Interviewer: The target is the DUF5082 domain-containing protein from Schleiferilactobacillus perolens: MGLLEGVEAAAKDLAKRMQDVSDENAAIDRRNAIRAEKIARLEAALSQINELFGEWNAVKISSLDHASPNVWAGDHYQQDYLQALHNTEDHQQTTTQDISAVQYDIQDAIVTLQSQNETHVLLPF

The starting design is a 77-residue minibinder: MKEEKEDLKELKKIVKKLGYINEELVKLLVKVVRDFNGGDDDDREDEDDDDDDDDKDYVDILKALLEKLRKKRERKR

Backbone model:
Amino acid sequence: MGLLEGVEAAAKDLAKRMQDVSDENAAIDRRNAIRAEKIARLEAALSQINELFGEWNAVKISSLDHASPNVWAGDHYQQDYLQALHNTEDHQQTTTQDISAVQYDIQDAIVTLQSQNETHVLLPF
Amino acid sequence: MKEEKEDLKELKKIVKKLGYINEELVKLLVKVVRDFNGGDDDDREDEDDDDDDDDKDYVDILKALLEKLRKKRERKR
């Protein structure tokens, strides 16, 4: 058994291990990059939704309320107006709740993706 | 009285403003969903990319909001 053959076999084995680590870390980098792109798209979507949501919430309907209960003129007009006001308030409230739920779900998805980030494998000696 | 006409006028302005913001949200969500569908590159098929299930979860969230916003617009009128 030649000493050179043992050294060459060990060098070949080390080179294979280094290549396997390099291949795995390249795969890790690819998965992390895909994940980062998903996060960036979700963050951009959340930011844009938040801006429009701020405009949505700035519309104040309650300031129109409150017609005096002593007003007896035009019962049908009063009922139609108050019904339209009530329907509009309900629409704003339920849409607000729906947008808030989606904002929460997007934030949760971002946190989950961030927790899946992978670290490189090191070659043990 | 005059106050009732002013209140109705203001309610109409509020309804129009809510409608405008709702339409802007719909436009935004449509654009975002199109961007997340990978692509509007019709020629580029990922023939060996079978792991698309994770991407669909956040797209589904946005589509659900889009459907809710469209339904609320229809009920308003």

Designer: All structures and binding effects here are predicted rather than measured, so they may be mistaken.

Interviewer: What is the expected effect of the binder mutations L18→E/E24→L/L28→I/L65→W?

Designer: They are expected to diminish binding greatly, so the starting design remains the parent, our best so far. Binder L18, in the first helix, rests against target W56, V59 and Q92, while L65, in the second, meets target D98, I99 and V102. The variant has no reliable pose, but burying a charge at 18 or crowding 65 could be costly.

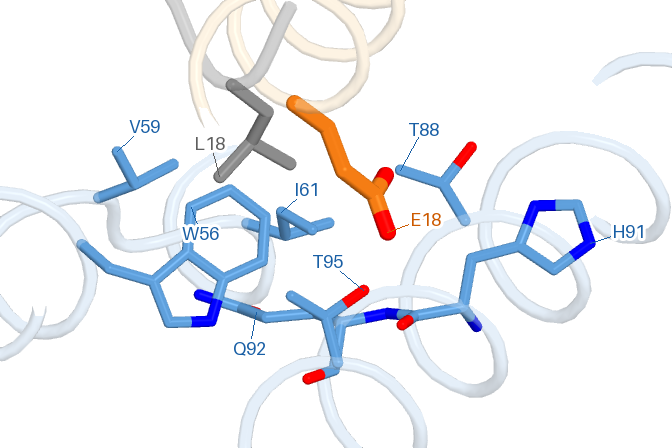
Binder L18→E near target W56, V59 and Q92, with the old side chain gray, the new one orange and target residues blue. These views use one predicted model apiece and draw its polar contacts as dashes; the text follows the consensus of the predictions, so the two can differ.

Interviewer: Would the binder bind better or worse after I14→F/V15→L?

Designer: Worse, by the prediction. In the parent, I14 fits against target I61 and L64, and V15 against target T88. Both replacements are hydrophobic but larger, so crowding is plausible, though the new contacts are uncertain.

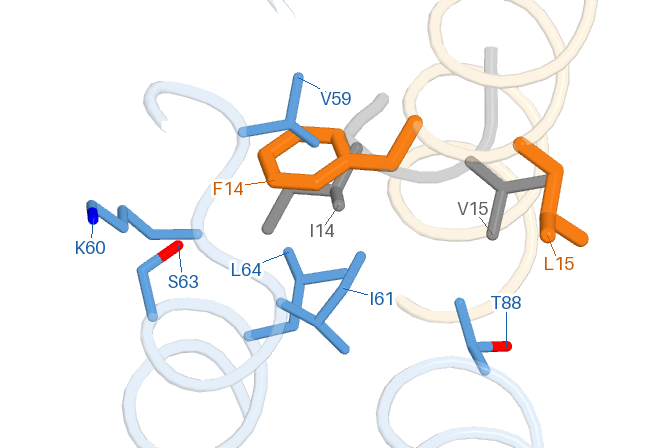
Binder I14→F/V15→L with target I61, L64 and T88.

Interviewer: Is L8→I/L11→I/D55→N/Y58→A predicted to improve on the parent?

Designer: No, it is a predicted step backward. Binder L8 touches target Y77, and L11 lies among target L64, Y81, A84 and L85. In the second helix, asparagine gives up the charge that D55 pairs with target K38, and alanine removes a ring lying against target K38 and L42. Those losses may matter, but no dependable pose confirms it.

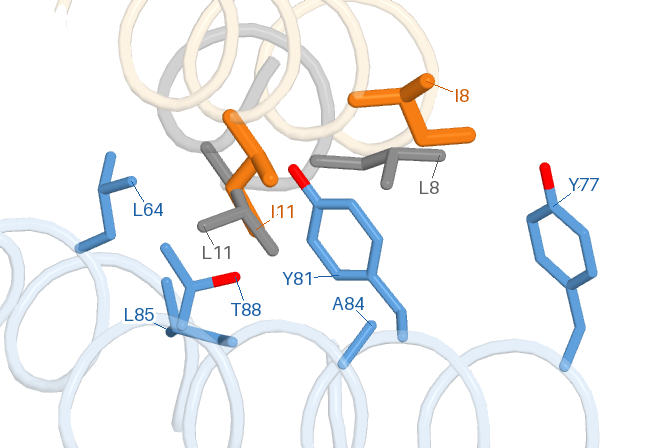
Binder L8→I/L11→I with target L64, Y77, Y81 and L85.

Interviewer: Explain what L18→V/I21→Q/D55→N/K68→R does to binding.

Designer: It severely impairs predicted binding. Binder L18 and I21 both cover target W56, and a shorter valine and a polar glutamine might cover that ring poorly. The parent's salt bridges from D55 to target K38 and from K68 to target D98 are also at stake, although arginine keeps its charge. The variant cannot be placed with confidence.

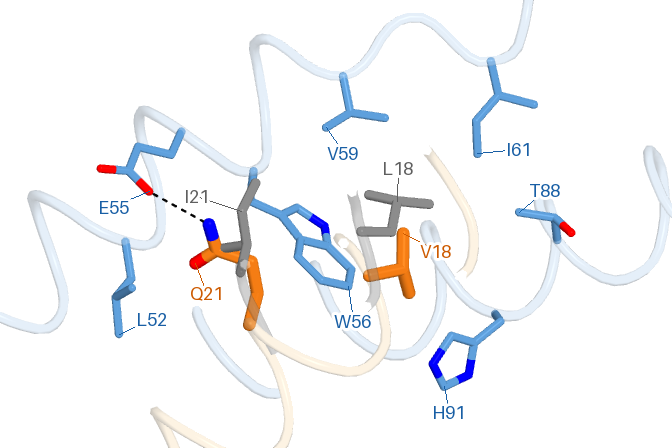
Binder L18→V/I21→Q with target E55, W56 and V59.

Interviewer: In which direction does L11→P/D54→N/K68→L push binding?

Designer: Steeply downward, as computed. Proline may distort the first helix where L11 meets target Y81 and its neighbours, and leucine at 68 cannot form a salt bridge with target D98. Binder D54 has no stable contact to lose. These are inferences from the parent, since the variant's pose is unresolved.

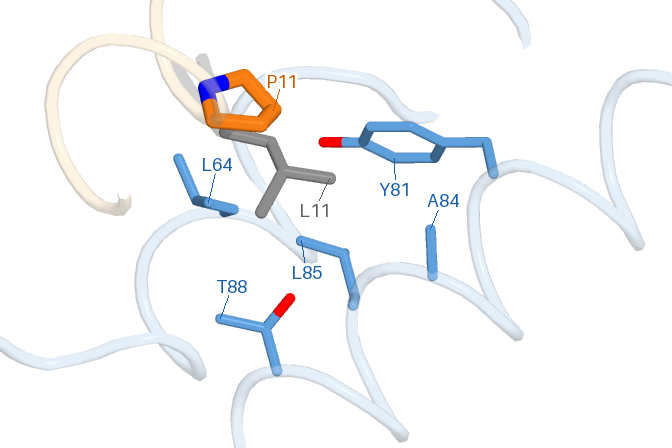
Binder L11→P with target L64, Y81, A84 and L85.

Interviewer: With D7→L/L18→N/F36→Y/K72→T, would the binder hold the target more firmly?

Designer: No, it is predicted to hold far less firmly. In the parent, D7 touches target Y81, F36 meets target R41 and L42, and K72 bonds to target T94 and D98. No clear pose emerges, but threonine lacks lysine's reach and charge, and a polar asparagine at 18 probably suits target W56 and V59 poorly.

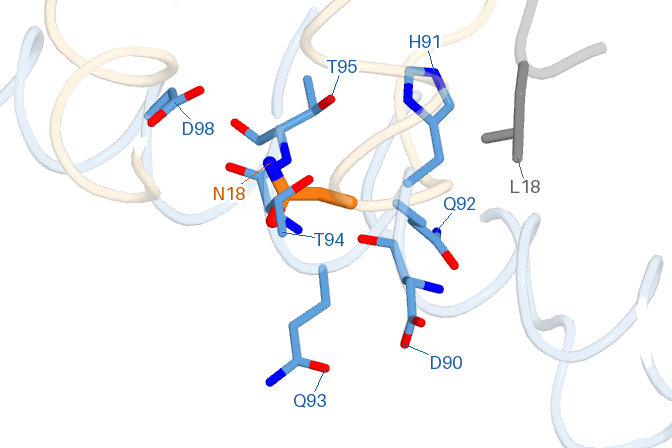
Binder L18→N, with the variant laid onto the parent's pose, near target H91, Q92 and T95.

Interviewer: What effect should we expect from L18→W/L25→I/L29→F?

Designer: Binding is expected to fall sharply. The parent's L25 and L29 touch target L52 and I49 respectively, and rings at 18 and 29 may be too bulky, though their placement is unknown. Charged, smaller, polar and larger replacements for L18 have now all accompanied large losses. That suggests a close fit for leucine, but none of them comes alone.

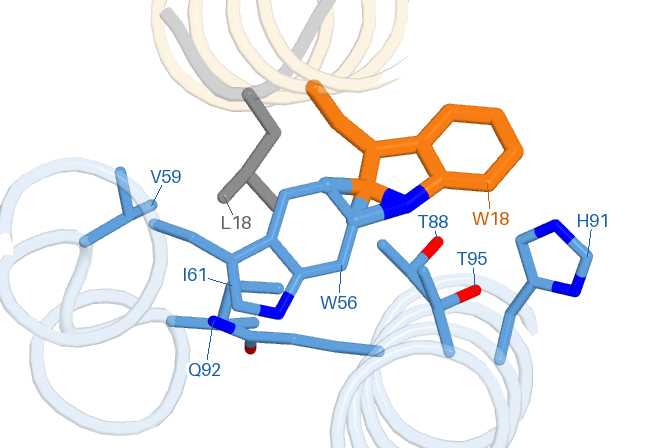
Binder L18→W with target W56, V59 and Q92.

Interviewer: Is binding better or worse after K17→E/E24→S?

Designer: Worse, the prediction says. Binder K17 lies against target V59, and E24 against target L52. Charged residues can pack through their carbon stems, so shortening them may sacrifice that contact. Without a trustworthy pose, I cannot separate this from the changes in charge.

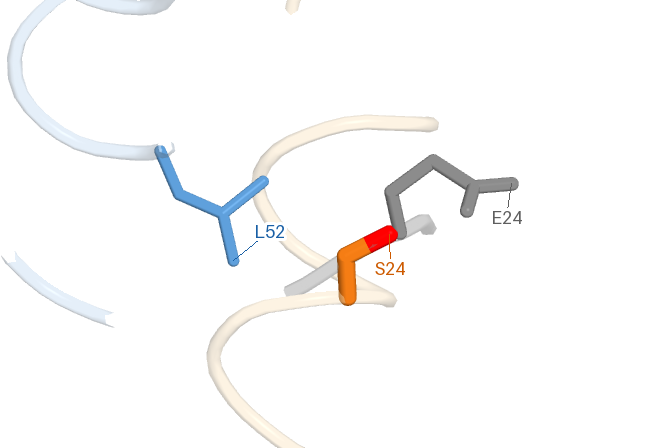
Binder E24→S beside target L52.

Interviewer: Does E4→W/E10→L/F36→Q improve on the parent?

Designer: No, it is modelled as a large step backward. The parent's E4 touches target Y77 and hydrogen-bonds to target Q78, while E10 meets target L64. Glutamine at 36 removes the aromatic surface facing target R41 and L42, which is one possible cause, but the new arrangement is uncertain.

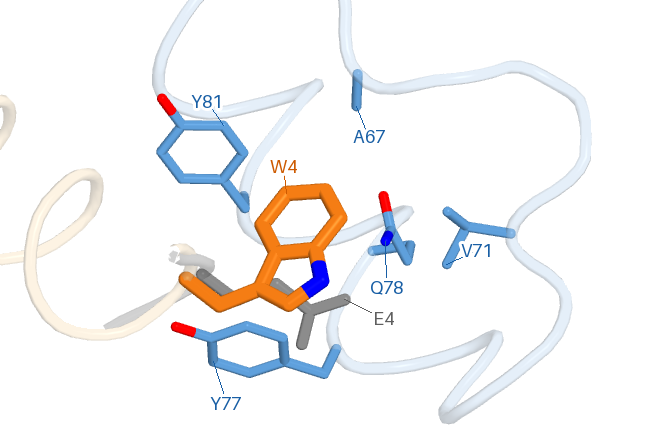
Binder E4→W, with the variant laid onto the parent's pose, near target Y77, Q78 and Y81.

Interviewer: What does F36→Y/I61→V do to binding?

Designer: It impairs predicted binding, so the starting design is still the parent. Tyrosine adds a hydroxyl to the ring beside target R41 and L42, and valine trims a side chain that reaches target V102 and D105. Either could spoil the fit, and there is no settled pose to distinguish them.

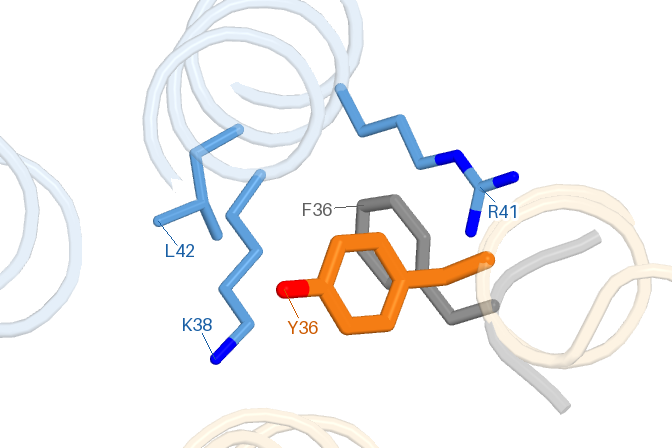
Binder F36→Y, with the variant laid onto the parent's pose, near target K38, R41 and L42.

Interviewer: Which way does E4→M/L11→R/D35→E push binding?

Designer: Nowhere much; predicted binding stays put, and so does the parent. Methionine at 4 trades a hydrogen bond to target Q78 for packing. Arginine at 11 loses target L64 and L85, keeps Y81 and A84, and hydrogen-bonds to T88. Binder E35 adds a backbone hydrogen bond with target R41. Gains and losses seem to cancel.

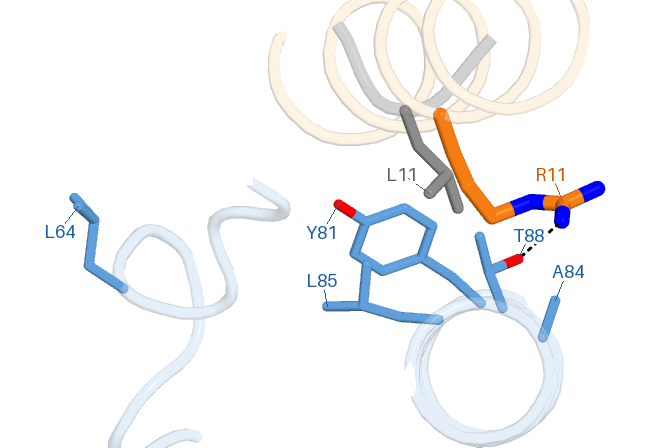
Binder L11→R with target Y81, A84 and T88.

Interviewer: Would D7→S/G39→Q give a firmer hold?

Designer: Yes, a firmer one is predicted, and this variant becomes the parent. Serine at 7 touches target Y81 as aspartate does, and glutamine at 39, in the binder's loop, only grazes target R41, where glycine has no lasting contact. These contacts do not explain the gain.

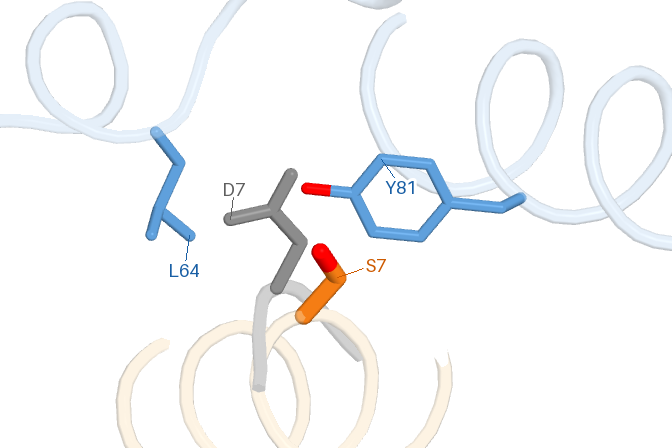
Binder D7→S with target L64 and Y81.

Interviewer: What is the expected effect of N22→I/F36→I/D55→E?

Designer: It is expected to diminish binding, so the parent stays. Isoleucine at 22 makes fuller contact with target W56, but position 36 loses target R41 and keeps only L42. Glutamate at 55 loses the salt bridge to target K38 despite retaining the charge, which suggests that geometry matters too. The binder also shifts, rearranging contacts on both helices, so no single mutation takes the blame.

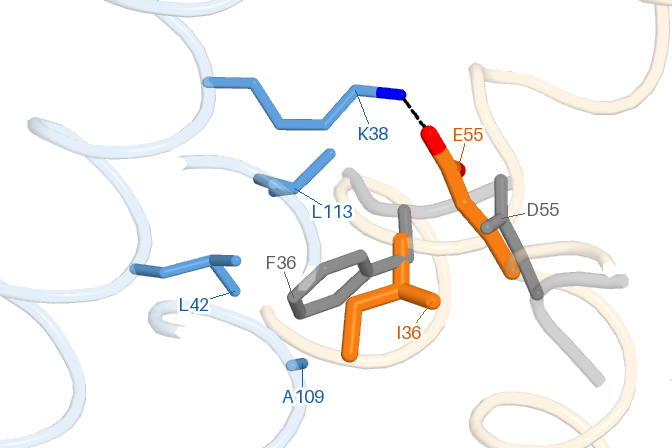
Binder F36→I/D55→E, with the parent laid onto the new pose, near target K38 and L42.

Interviewer: Would binding be better or worse with N22→L/Y58→F/L65→H/K72→R?

Designer: Better, as modelled, and all four pass into the new parent. Phenylalanine at 58 keeps target L42 and A109 and adds I106, a hydrophobic patch that may prefer a ring without a hydroxyl. Histidine at 65 leaves target D98 and I99, sits against A101 and V102, and hydrogen-bonds to D105. Binder R72 keeps its links to target T94 and D98 but loses H91 and T95, while binder L22 makes only glancing contacts. The gain belongs to the set.

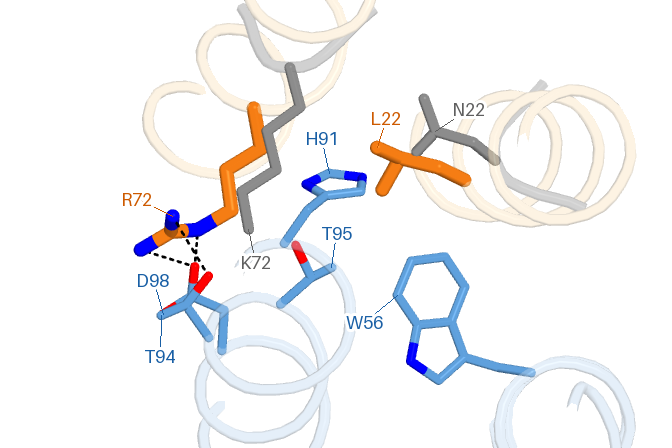
Binder N22→L/K72→R with target W56, H91, T94, T95 and D98.

Interviewer: Is I14→L/L28→I/D54→F predicted to improve on that parent?

Designer: Yes, it is a predicted improvement and becomes the parent. Position 54 exchanges a hydrogen bond to target Q116 for a ring lying against target A109, T112 and L113, plausibly extending the second helix's hydrophobic contact. Isoleucine at 28 adds target A45 to Q48 and I49, and leucine at 14 retains target V59, I61 and L64. Binder F54 is the most conspicuous change, but no variant isolates it.

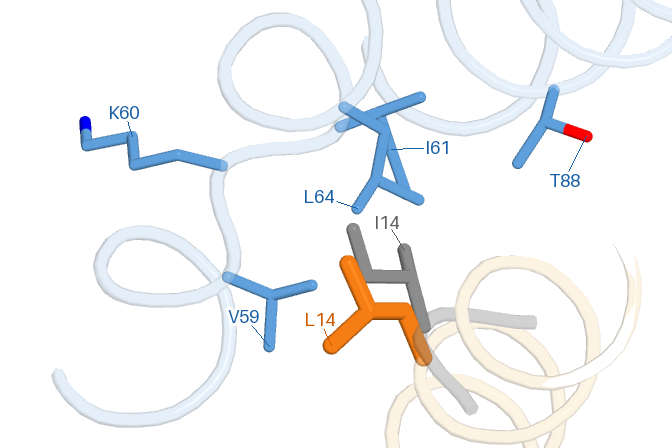
Binder I14→L with target V59, I61 and L64.

Interviewer: Explain how V15→I/L25→I/D43→F affects binding.

Designer: It leaves computed binding about unchanged and is not carried forward. Isoleucine at 15 sits more fully against target T88, and phenylalanine at 43 brings a previously unengaged loop position against target E37, K38 and R41. However, position 25 loses target I49, and binder D42 approaches the like-charged target E37, which may offset the added packing.

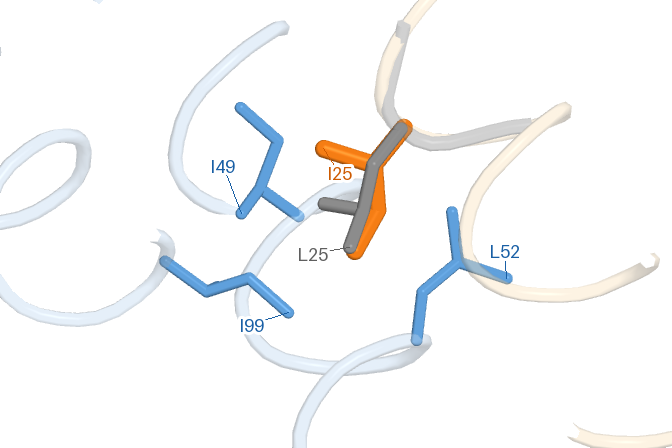
Binder L25→I with target I49, L52 and I99.

Interviewer: In which direction does Y20→N/E47→M/D49→E move binding?

Designer: Neither way to speak of in the prediction, so the parent stands. Binder positions 20 and 49 have no persistent target contact before or after, and methionine at 47, in the loop, merely brushes target I34 and K38. Binder L25 loses target L52 without an evident net cost.

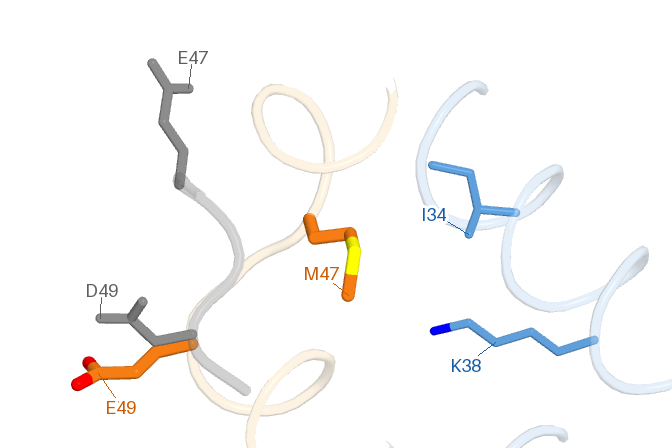
Binder E47→M/D49→E, with the parent laid onto the new pose, near target I34 and K38.

Interviewer: Would the binder hold on more firmly with D48→T/D60→S?

Designer: No, it is expected to hold about as firmly as before, and the parent is kept. Loop position 48 gives up a faint contact with target R31, and position 60, in the second helix, engages the target in neither form. Both seem peripheral to the interface.

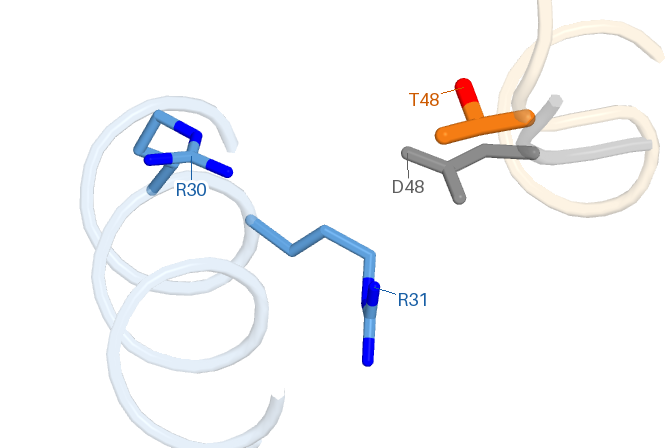
Binder D48→T with target R30 and R31.

Interviewer: What effect is expected from L8→I/L11→I/D35→E/F58→L?

Designer: Essentially none is expected, so the parent remains. Position 8 stays marginal, and isoleucine at 11 keeps target Y81 and A84 while exchanging I61, L64 and T88 for L85. Glutamate at 35 preserves the salt bridge to target R41, and leucine at 58 keeps target L42 and A109 but loses I106. The earlier loss with L8→I/L11→I may therefore owe more to the accompanying D55→N/Y58→A, although the parent differs.

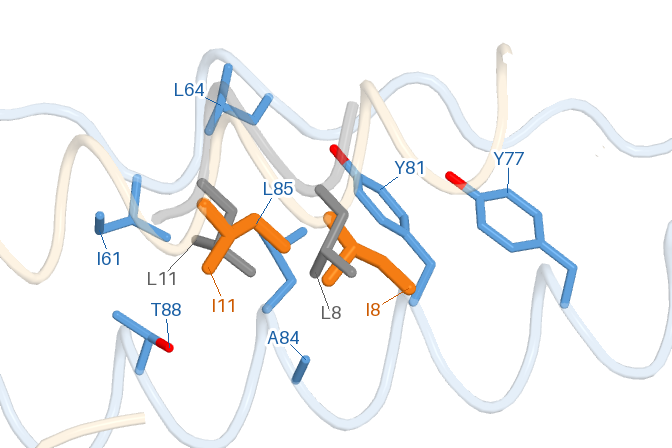
Binder L8→I/L11→I with target Y77, Y81, A84 and L85.

Interviewer: Which design is best overall?

Designer: The one combining D7→S/G39→Q, N22→L/Y58→F/L65→H/K72→R and I14→L/L28→I/D54→F. It is predicted to bind far better than the start, with a confidently modelled interface. Its sequence is: MKEEKESLKELKKLVKKLGYILEELVKILVKVVRDFNGQDDDDREDEDDDDDDFDKDFVDILKAHLEKLRKRRERKR

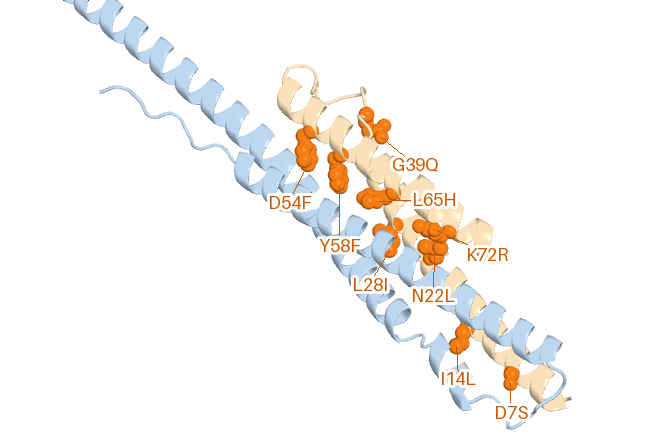
The final complex, with the target pale blue, the binder pale orange and side chains that differ from the start as orange spheres.

Interviewer: What does this target want from a binder?

Designer: The predictions favor two helices with largely hydrophobic contact faces. On the first, medium-sized aliphatic side chains do much of the packing: L14 against target V59, I61 and L64, L18 and I21 around target W56, and L25 and I28 beside target I49. Binder L11 covers target Y81 and A84 but appears more tolerant of substitution. Further along, F36 meets target K38 and L42.

On the second helix, they favor a combination of hydrophobic rings at 54 and 58, around target A109, and a histidine at 65 that both packs and hydrogen-bonds to target D105. Complementary charges accompany this packing, with binder D35, D51 and D55 pairing with target R41, R35 and K38 respectively, and binder R72 with target D98.

They argue against proline within the first helix and against replacing binder L18, F36 or D55. Every variant that does so is predicted to bind worse, though always with other mutations present. Changes at peripheral positions such as 20, 48, 49 and 60 bring little predicted benefit, and extra contacts alone do not guarantee a better design.